# Fitting an antibody Fv to a four-helix bundle protein

The target, a bacterial four-helix bundle protein, offers a chemically mixed site. Hydrophobic helical side chains lie among acids, bases and a polar loop, so a binder must cover the greasy surface without burying polar groups unpartnered.

Target sequence: MKIQSYKDLIVWQKSMRLVTAVFELTSRFPQSELYGITSQMRRAAVSVPSNIAEASGRRSAKEYRQFYAISYGSVLELETQLLISQKLNFGDIHKYKDIYSLLIEVSKMLHVMTFDLRNKGLTTKHYDLSPKI

Starting Fv: VH: DVQLQESGPSLVKPSQTLSLTCSVTGDSVETDWWSWIRKFPGNRLEYMGFVLIFGNIKYNPSLKSRISITRDTSKNQYYLDLNSVTTEDTATYYCANTADGYWGQGTLVTVSA VL: DIVLTQSPATLSVTPGNSVSLSCRASQSVYDSLHWYQQKSHESPRLLIKYASELVSGIPSRFSGSGSGTDFTLSINSVETEDFGMYFCQQTRRFPVTFGGGTKLEIK

Predicted structure:
Amino acid sequence: MKIQSYKDLIVWQKSMRLVTAVFELTSRFPQSELYGITSQMRRAAVSVPSNIAEASGRRSAKEYRQFYAISYGSVLELETQLLISQKLNFGDIHKYKDIYSLLIEVSKMLHVMTFDLRNKGLTTKHYDLSPKI
Amino acid sequence: DVQLQESGPSLVKPSQTLSLTCSVTGDSVETDWWSWIRKFPGNRLEYMGFVLIFGNIKYNPSLKSRISITRDTSKNQYYLDLNSVTTEDTATYYCANTADGYWGQGTLVTVSA
Amino acid sequence: DIVLTQSPATLSVTPGNSVSLSCRASQSVYDSLHWYQQKSHESPRLLIKYASELVSGIPSRFSGSGSGTDFTLSINSVETEDFGMYFCQQTRRFPVTFGGGTKLEIK
Repeated sequence: MKIQSYKDLIVWQKSMRLVTAVFELTSRFPQSELYGITSQMRRAAVSVPSNIAEASGRRSAKEYRQFYAISYGSVLELETQLLISQKLNFGDIHKYKDIYSLLIEVSKMLHVMTFDLRNKGLTTKHYDLSPKI
Repeated sequence: DVQLQESGPSLVKPSQTLSLTCSVTGDSVETDWWSWIRKFPGNRLEYMGFVLIFGNIKYNPSLKSRISITRDTSKNQYYLDLNSVTTEDTATYYCANTADGYWGQGTLVTVSA
Repeated sequence: DIVLTQSPATLSVTPGNSVSLSCRASQSVYDSLHWYQQKSHESPRLLIKYASELVSGIPSRFSGSGSGTDFTLSINSVETEDFGMYFCQQTRRFPVTFGGGTKLEIK
């Protein structure tokens, strides 16, 4: 079996919960948006944990960082889409609470994984770069 | 186990500021949904406003110029200030996390000369 | 603001019988409609969220239905502990608003 370490990552676990929260929010969006912003937000949300998991399967430090950067970009895309949907009064007011809380935590962790690893002059393979829980 | 408790004066004179405190245990005032609701004589409920993370604050438009909701994370408390009160502000005031359905016991505040 | 109109204002029922309480919204709230119970000298207690989701710990004799503008809270086989006020609440648009309430009383 491949390394199970990505499932032990707090950032991955919280990003999985973020996906659930986005699906619950968007289930209350207008049906006319099913193939519009609903689809876009769900794709961005799923991309976050997907690229975290993809990074764990890479051996080069450059590829490892690249997938974390893609994941971080998806968080920023989702953040923008949340602000748009909130401004348009889509969904239920209370459902935004769970998403904002998770988004902040995931965003901070991915920022560290993307930029601080770069600043540390990546010296070894993904085993040394894997965050502890 | 989340618990909320209101505290503050039971009597306030017209034109003064009504100030209430909500003490929270079992959850963080920094990261969750914290609101004030009041119940007027005659059982009408009014959602006054809430505070959430990132300075996400909303006030009922009917109160926007008079209301302030703030928090103190070191004491795990959040506060209601309602300026320039009149007798029409007499009500039972609740602090609540309405997103999760947690309410304080309520405190009756009477505004009279 | 979205106005929630509850009917009837008072509902008298003999324990053991079933009842339905109505909440009508002035515009669609989708399923963002919730039901509270408030007994004398108590804080509101959440019963049903999102029209039909029974809150953990609430007896299964409570159920909710509806979507859009017309919603119903049903109590199957009313028990004496169920008497009190019932409010609906919408969270589709800010400000959050409540209905005027239905008083459920014995007889």

Every structure and reported effect comes from computational prediction, not measurement. Binder residues are marked HC (heavy chain) or LC (light chain), and unmarked residues belong to the target. Numbering runs sequentially along each chain. Each variant is built on, and compared with, the best design so far, called the template.

## 1. CDR-H1 and CDR-H2

The HC Trp33Met + HC Ile53Ser variant is set against the starting design, and its predicted binding is superior. Flexible methionine covers Ile93, His94 and Lys97 as the tryptophan does, while serine only grazes Tyr100 and Ile104, where isoleucine packs. Less bulk may let the loops settle, though neither change is isolated. This variant becomes the template.

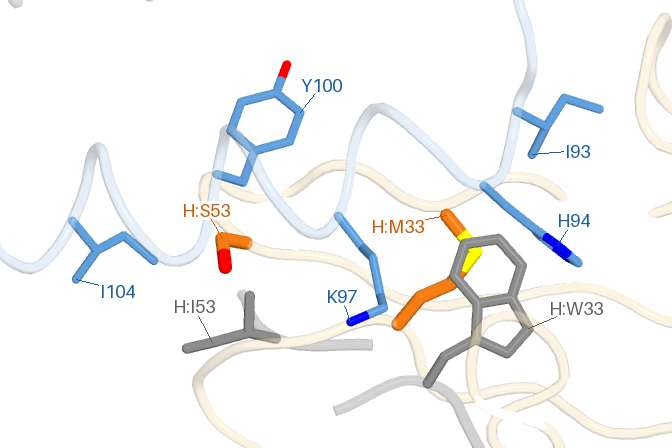
HC Trp33Met + HC Ile53Ser near Ile93, His94, Lys97, Tyr100 and Ile104, with old side chains gray, new ones orange and target residues blue. Only one of the repeated predictions is pictured each time, with dashes for its possible hydrogen bonds; the text follows the consensus of the predictions, so the two can differ.

## 2. CDR-H2 and CDR-L3

HC Phe54Ile + LC Thr91Gln greatly weakens predicted binding, leaving no reliable pose. In the template, the phenylalanine lies against Glu79, Tyr100, Leu103 and Ile104. The threonine hydrogen-bonds to Asp92, pairs backbones with Ile93 and rests on His94. Either replacement could upset a close fit.

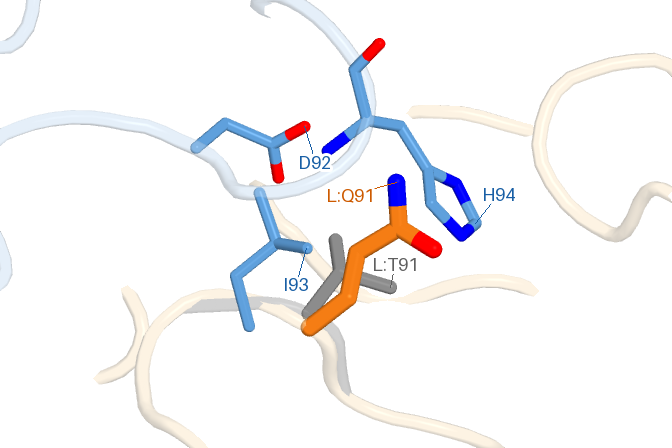
LC Thr91Gln, laid onto the template's pose, near Asp92, Ile93 and His94.

## 3. CDR-L1 and CDR-L3

Versus the template, LC Val29Ile + LC Arg92Glu is predicted to bind about equally well. The isoleucine just reaches Arg28. Glutamate trades the arginine's hydrogen bonds to the Asn89 and Gly91 backbone for a salt bridge with Arg28, but sits near the like-charged Asp92. Gains and losses may cancel, and the template stays.

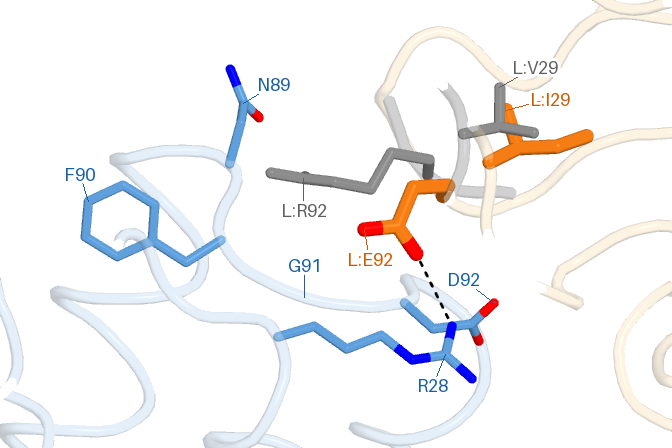
LC Val29Ile + LC Arg92Glu near Arg28 and the Asn89 to Asp92 loop.

## 4. CDR-H3

For HC Asn97Tyr + HC Ala99Thr, modelled binding is inferior. Tyrosine turns a glancing contact with Lys97 into packing and a hydrogen bond, and threonine keeps the alanine's contacts with His94 and Lys97. However, Lys97 loses its salt bridge with HC Asp32 and its packing with HC Leu52, and HC Met33 leaves His94. The added bulk seems to displace existing partners.

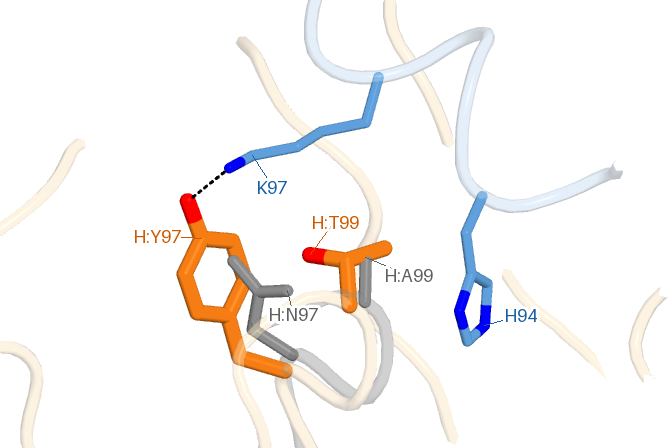
HC Asn97Tyr + HC Ala99Thr near His94 and Lys97.

## 5. CDR-H2 and CDR-H3

HC Phe54Gly + HC Ala99Glu sharply weakens predicted binding, and the pose becomes uncertain. Glycine removes the ring from the patch around Tyr100. Glutamate might seem a good partner for Lys97, but it may not fit where the alanine's methyl group meets that lysine and His94.

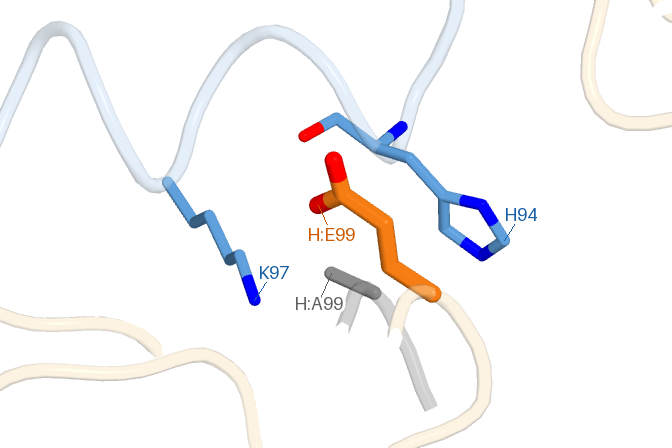
HC Ala99Glu near His94 and Lys97.

## 6. CDR-H2

HC Phe50Leu + HC Leu52Ala is predicted to be a weaker binder than the template. Either side chain at HC 50 only brushes Ile93. At HC 52, leucine packs on Lys97 and Tyr100, whereas alanine makes no lasting contact. That missing hydrophobic cover is the likelier cost.

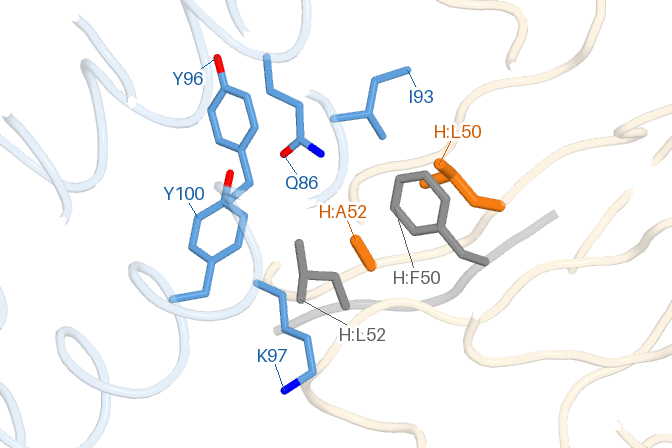
HC Phe50Leu + HC Leu52Ala near Gln86, Ile93, Tyr96, Lys97 and Tyr100.

## 7. CDR-L2 and CDR-L3

Set against the template, LC Tyr50Trp + LC Arg93Asp shows far inferior computed binding. Tryptophan still packs on Lys95 but loses the tyrosine's packing and hydrogen bond with Asp92. LC 93 touches the target only lightly in either form, though its charge reverses. The missing hydroxyl is a plausible cause.

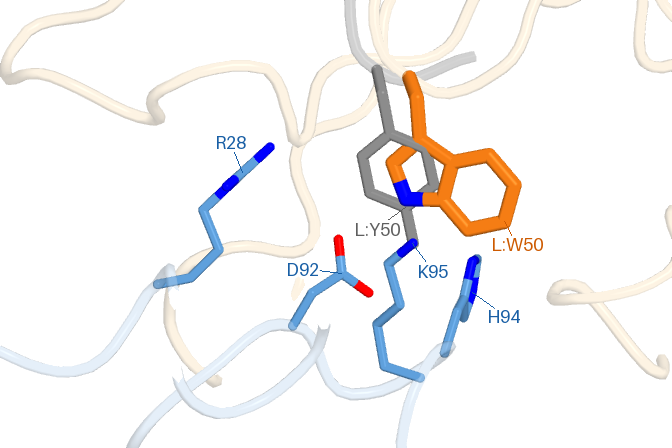
LC Tyr50Trp near Arg28, Asp92, His94 and Lys95.

## 8. CDR-L1 and CDR-L2

LC Asp31Asn + LC Tyr50Trp strongly weakens predicted binding. Neutral asparagine gives up the salt bridge with Arg28, and the pose shifts. Tryptophan packs on Asp92, His94 and Lys95, yet again makes no hydrogen bond to Asp92. Both tryptophan variants suggest that extra ring surface cannot replace that bond.

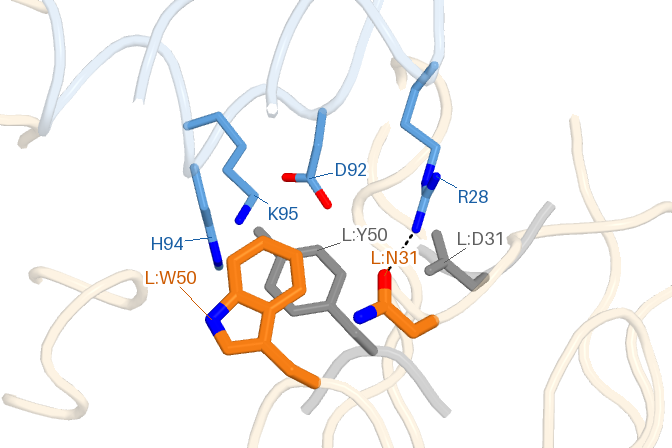
LC Asp31Asn + LC Tyr50Trp near Arg28, Asp92, His94 and Lys95.

## 9. CDR-H3 and CDR-L3

HC Ala99Glu + LC Thr91Gly is expected to be a much weaker binder, with no dependable pose. Glutamate again replaces the small group beside His94 and Lys97. Glycine removes the hydroxyl that bonds to Asp92 and may loosen the backbone pairing with Ile93. The two effects cannot be separated.

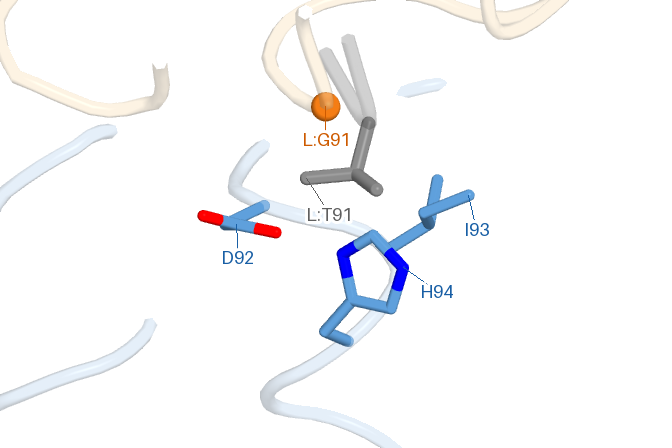
LC Thr91Gly near Asp92, Ile93 and His94.

## 10. CDR-H2 and CDR-L3

The HC Phe54Asp + LC Arg92Glu variant is inferior to the template in predicted binding. Aspartate abandons the ring's patch and merely grazes Leu83, while glutamate again pairs with Arg28 close to Asp92. Since that glutamate is tolerated in variant 3, suspicion falls on placing an acid beside hydrophobic residues and Glu79.

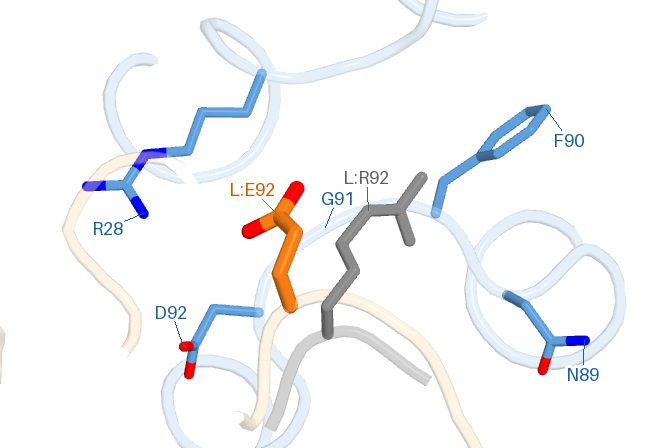
LC Arg92Glu near Arg28 and the Asn89 to Asp92 loop.

## 11. CDR-H1 and CDR-H3

HC Asp32Asn + HC Ala99Gly leaves predicted binding about as it is. The aspartate's salt bridge with Lys97 disappears, and glycine hardly reaches His94 or Lys97. The contacts do not explain this tolerance, although HC Asp100 remains to pair with the lysine. The template is kept.

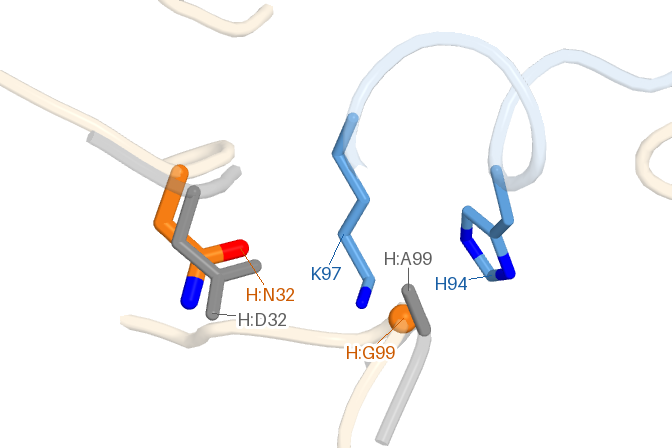
HC Asp32Asn + HC Ala99Gly near His94 and Lys97.

## 12. CDR-H1 and CDR-H3

Versus the template, HC Asp32Asn + HC Ala99Ser is probably an equally good binder, as modelled. Asparagine packs on Lys97 without a salt bridge, and serine retains only the His94 contact. The charge at HC 32 looks dispensable, and HC 99 appears to accept small residues. Neither change is carried forward.

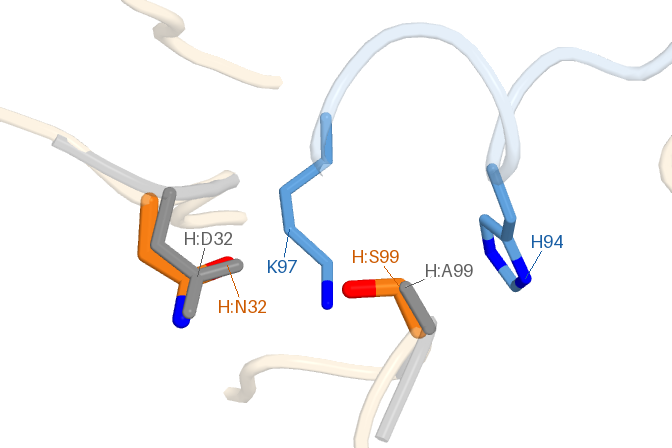
HC Asp32Asn + HC Ala99Ser near His94 and Lys97.

## 13. CDR-H3 and CDR-L1

For HC Thr98Val + LC Ser32Ala, computed binding is far inferior. Each change removes a hydroxyl. Valine packs on His94 where threonine hydrogen-bonds to it, and alanine loses the serine's bond to Asp92. With the shapes so similar, unsatisfied polar groups are the likely penalty.

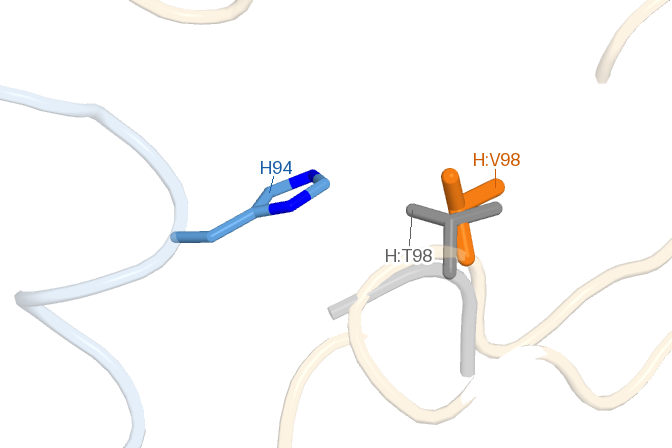
HC Thr98Val near His94.

## 14. CDR-H2 and CDR-L3

HC Asn56Ser + LC Arg92Lys strengthens predicted binding. Serine preserves the hydrogen bond to Gln86, while lysine drops the arginine's bonds to the loop backbone and only skims Gly91 and Asp92. Elsewhere, HC Leu52 gains packing on Tyr96, LC Tyr30 packs on Arg28, and HC Lys58 bonds to the Gln86 backbone. The benefit may therefore be indirect. This variant becomes the template.

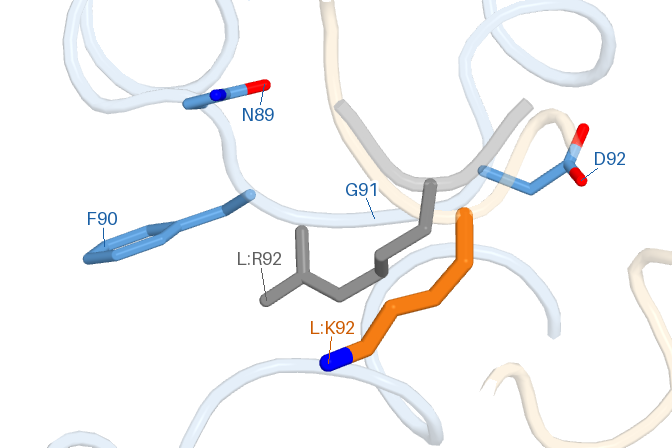
LC Arg92Lys near Asn89, Phe90, Gly91 and Asp92.

## 15. CDR-H2 and CDR-L3

HC Lys58Glu + LC Arg93Tyr is predicted to be much the weaker binder. Glutamate cannot donate the lysine's hydrogen bond to the Gln86 backbone, and tyrosine only brushes Asn89, where arginine packs. LC Phe94 also loses its backbone bond to Asn89, and the new packing on Tyr96 goes. This edge seems to prefer the basic side chains.

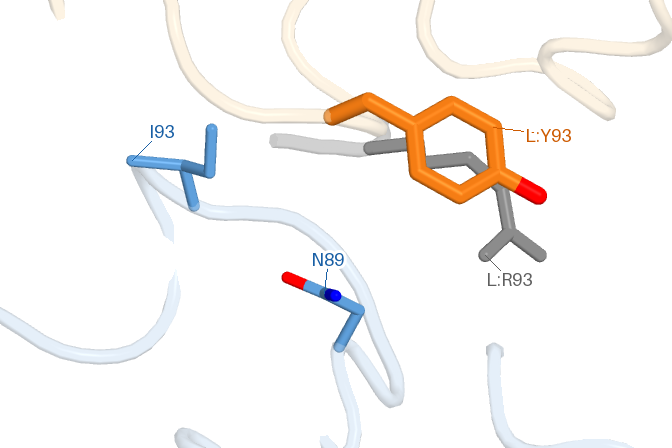
LC Arg93Tyr near Asn89 and Ile93.

## 16. CDR-H2 and CDR-H3

The HC Phe54Asp + HC Ala99Asn variant is far inferior in predicted binding and finds no trustworthy pose. Aspartate replaces a ring that now also covers Leu83. It allows a pose in variant 10, on the earlier template, so crowding of His94 and Lys97 by asparagine may add to the damage.

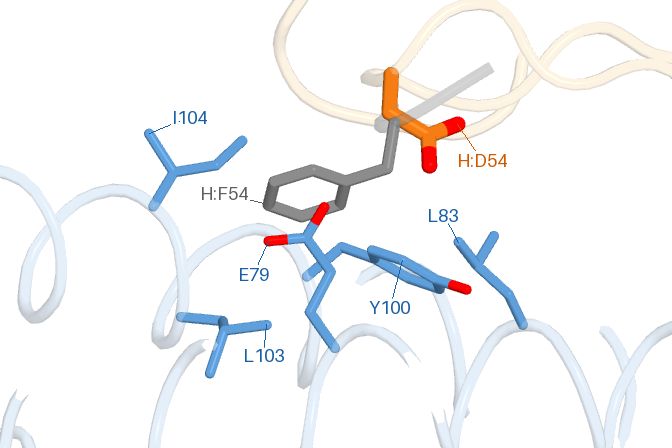
HC Phe54Asp, laid onto the template's pose, near Glu79, Leu83, Tyr100, Leu103 and Ile104.

## 17. CDR-H1 and CDR-H2

HC Met33Leu + HC Ser53Thr weakens predicted binding. Branched leucine keeps Lys97 but misses Ile93 and His94, which methionine reaches. Threonine adds Ile104 to the serine's Tyr100 contact, yet HC Leu52 comes off Tyr96. As in variant 1, more contact at HC 53 accompanies the poorer design.

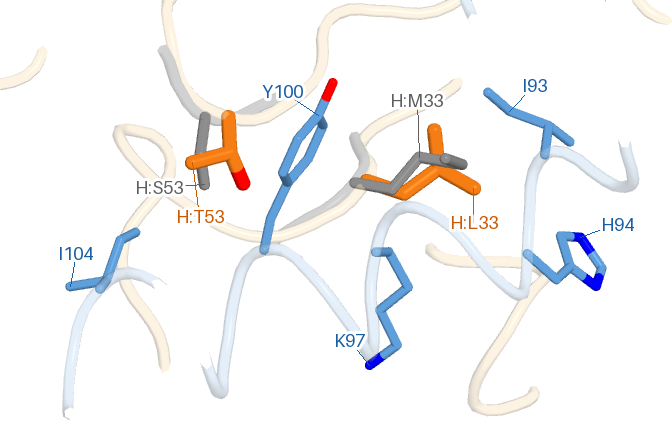
HC Met33Leu + HC Ser53Thr near Ile93, His94, Lys97, Tyr100 and Ile104.

## What the target wants

The best design is variant 14, carrying HC Trp33Met + HC Ile53Ser + HC Asn56Ser + LC Arg92Lys. Its interface is confidently modelled, and its predicted binding is far better than at the start.

Final Fv: VH: DVQLQESGPSLVKPSQTLSLTCSVTGDSVETDMWSWIRKFPGNRLEYMGFVLSFGSIKYNPSLKSRISITRDTSKNQYYLDLNSVTTEDTATYYCANTADGYWGQGTLVTVSA VL: DIVLTQSPATLSVTPGNSVSLSCRASQSVYDSLHWYQQKSHESPRLLIKYASELVSGIPSRFSGSGSGTDFTLSINSVETEDFGMYFCQQTKRFPVTFGGGTKLEIK

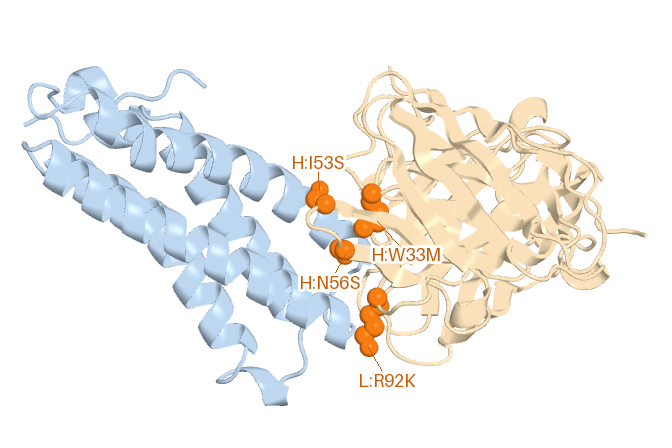
The final complex, with the target pale blue, the binder pale orange and side chains that differ from the start as orange spheres.

Because all changes come in pairs, single-position preferences remain inferences. The predictions favor hydrophobic cover on the helices: HC Phe54 over Leu83, Tyr100, Leu103 and Ile104, HC Leu52 against Tyr96, Lys97 and Tyr100, and flexible HC Met33 across Ile93, His94 and Lys97. Serine suits HC 53 and HC 56.

At the polar center, they favor hydroxyls, with LC Ser32, LC Tyr50 and LC Thr91 bonding to Asp92 and HC Thr98 to His94. The best design also keeps LC Asp31 opposite Arg28, HC Asp100 opposite Lys97, and basic residues at HC 58 and LC 93. HC 32 and LC 92 are more forgiving.

The models argue against removing those hydroxyls, replacing the HC 54 ring, shortening HC Leu52, or putting anything larger than serine at HC 99.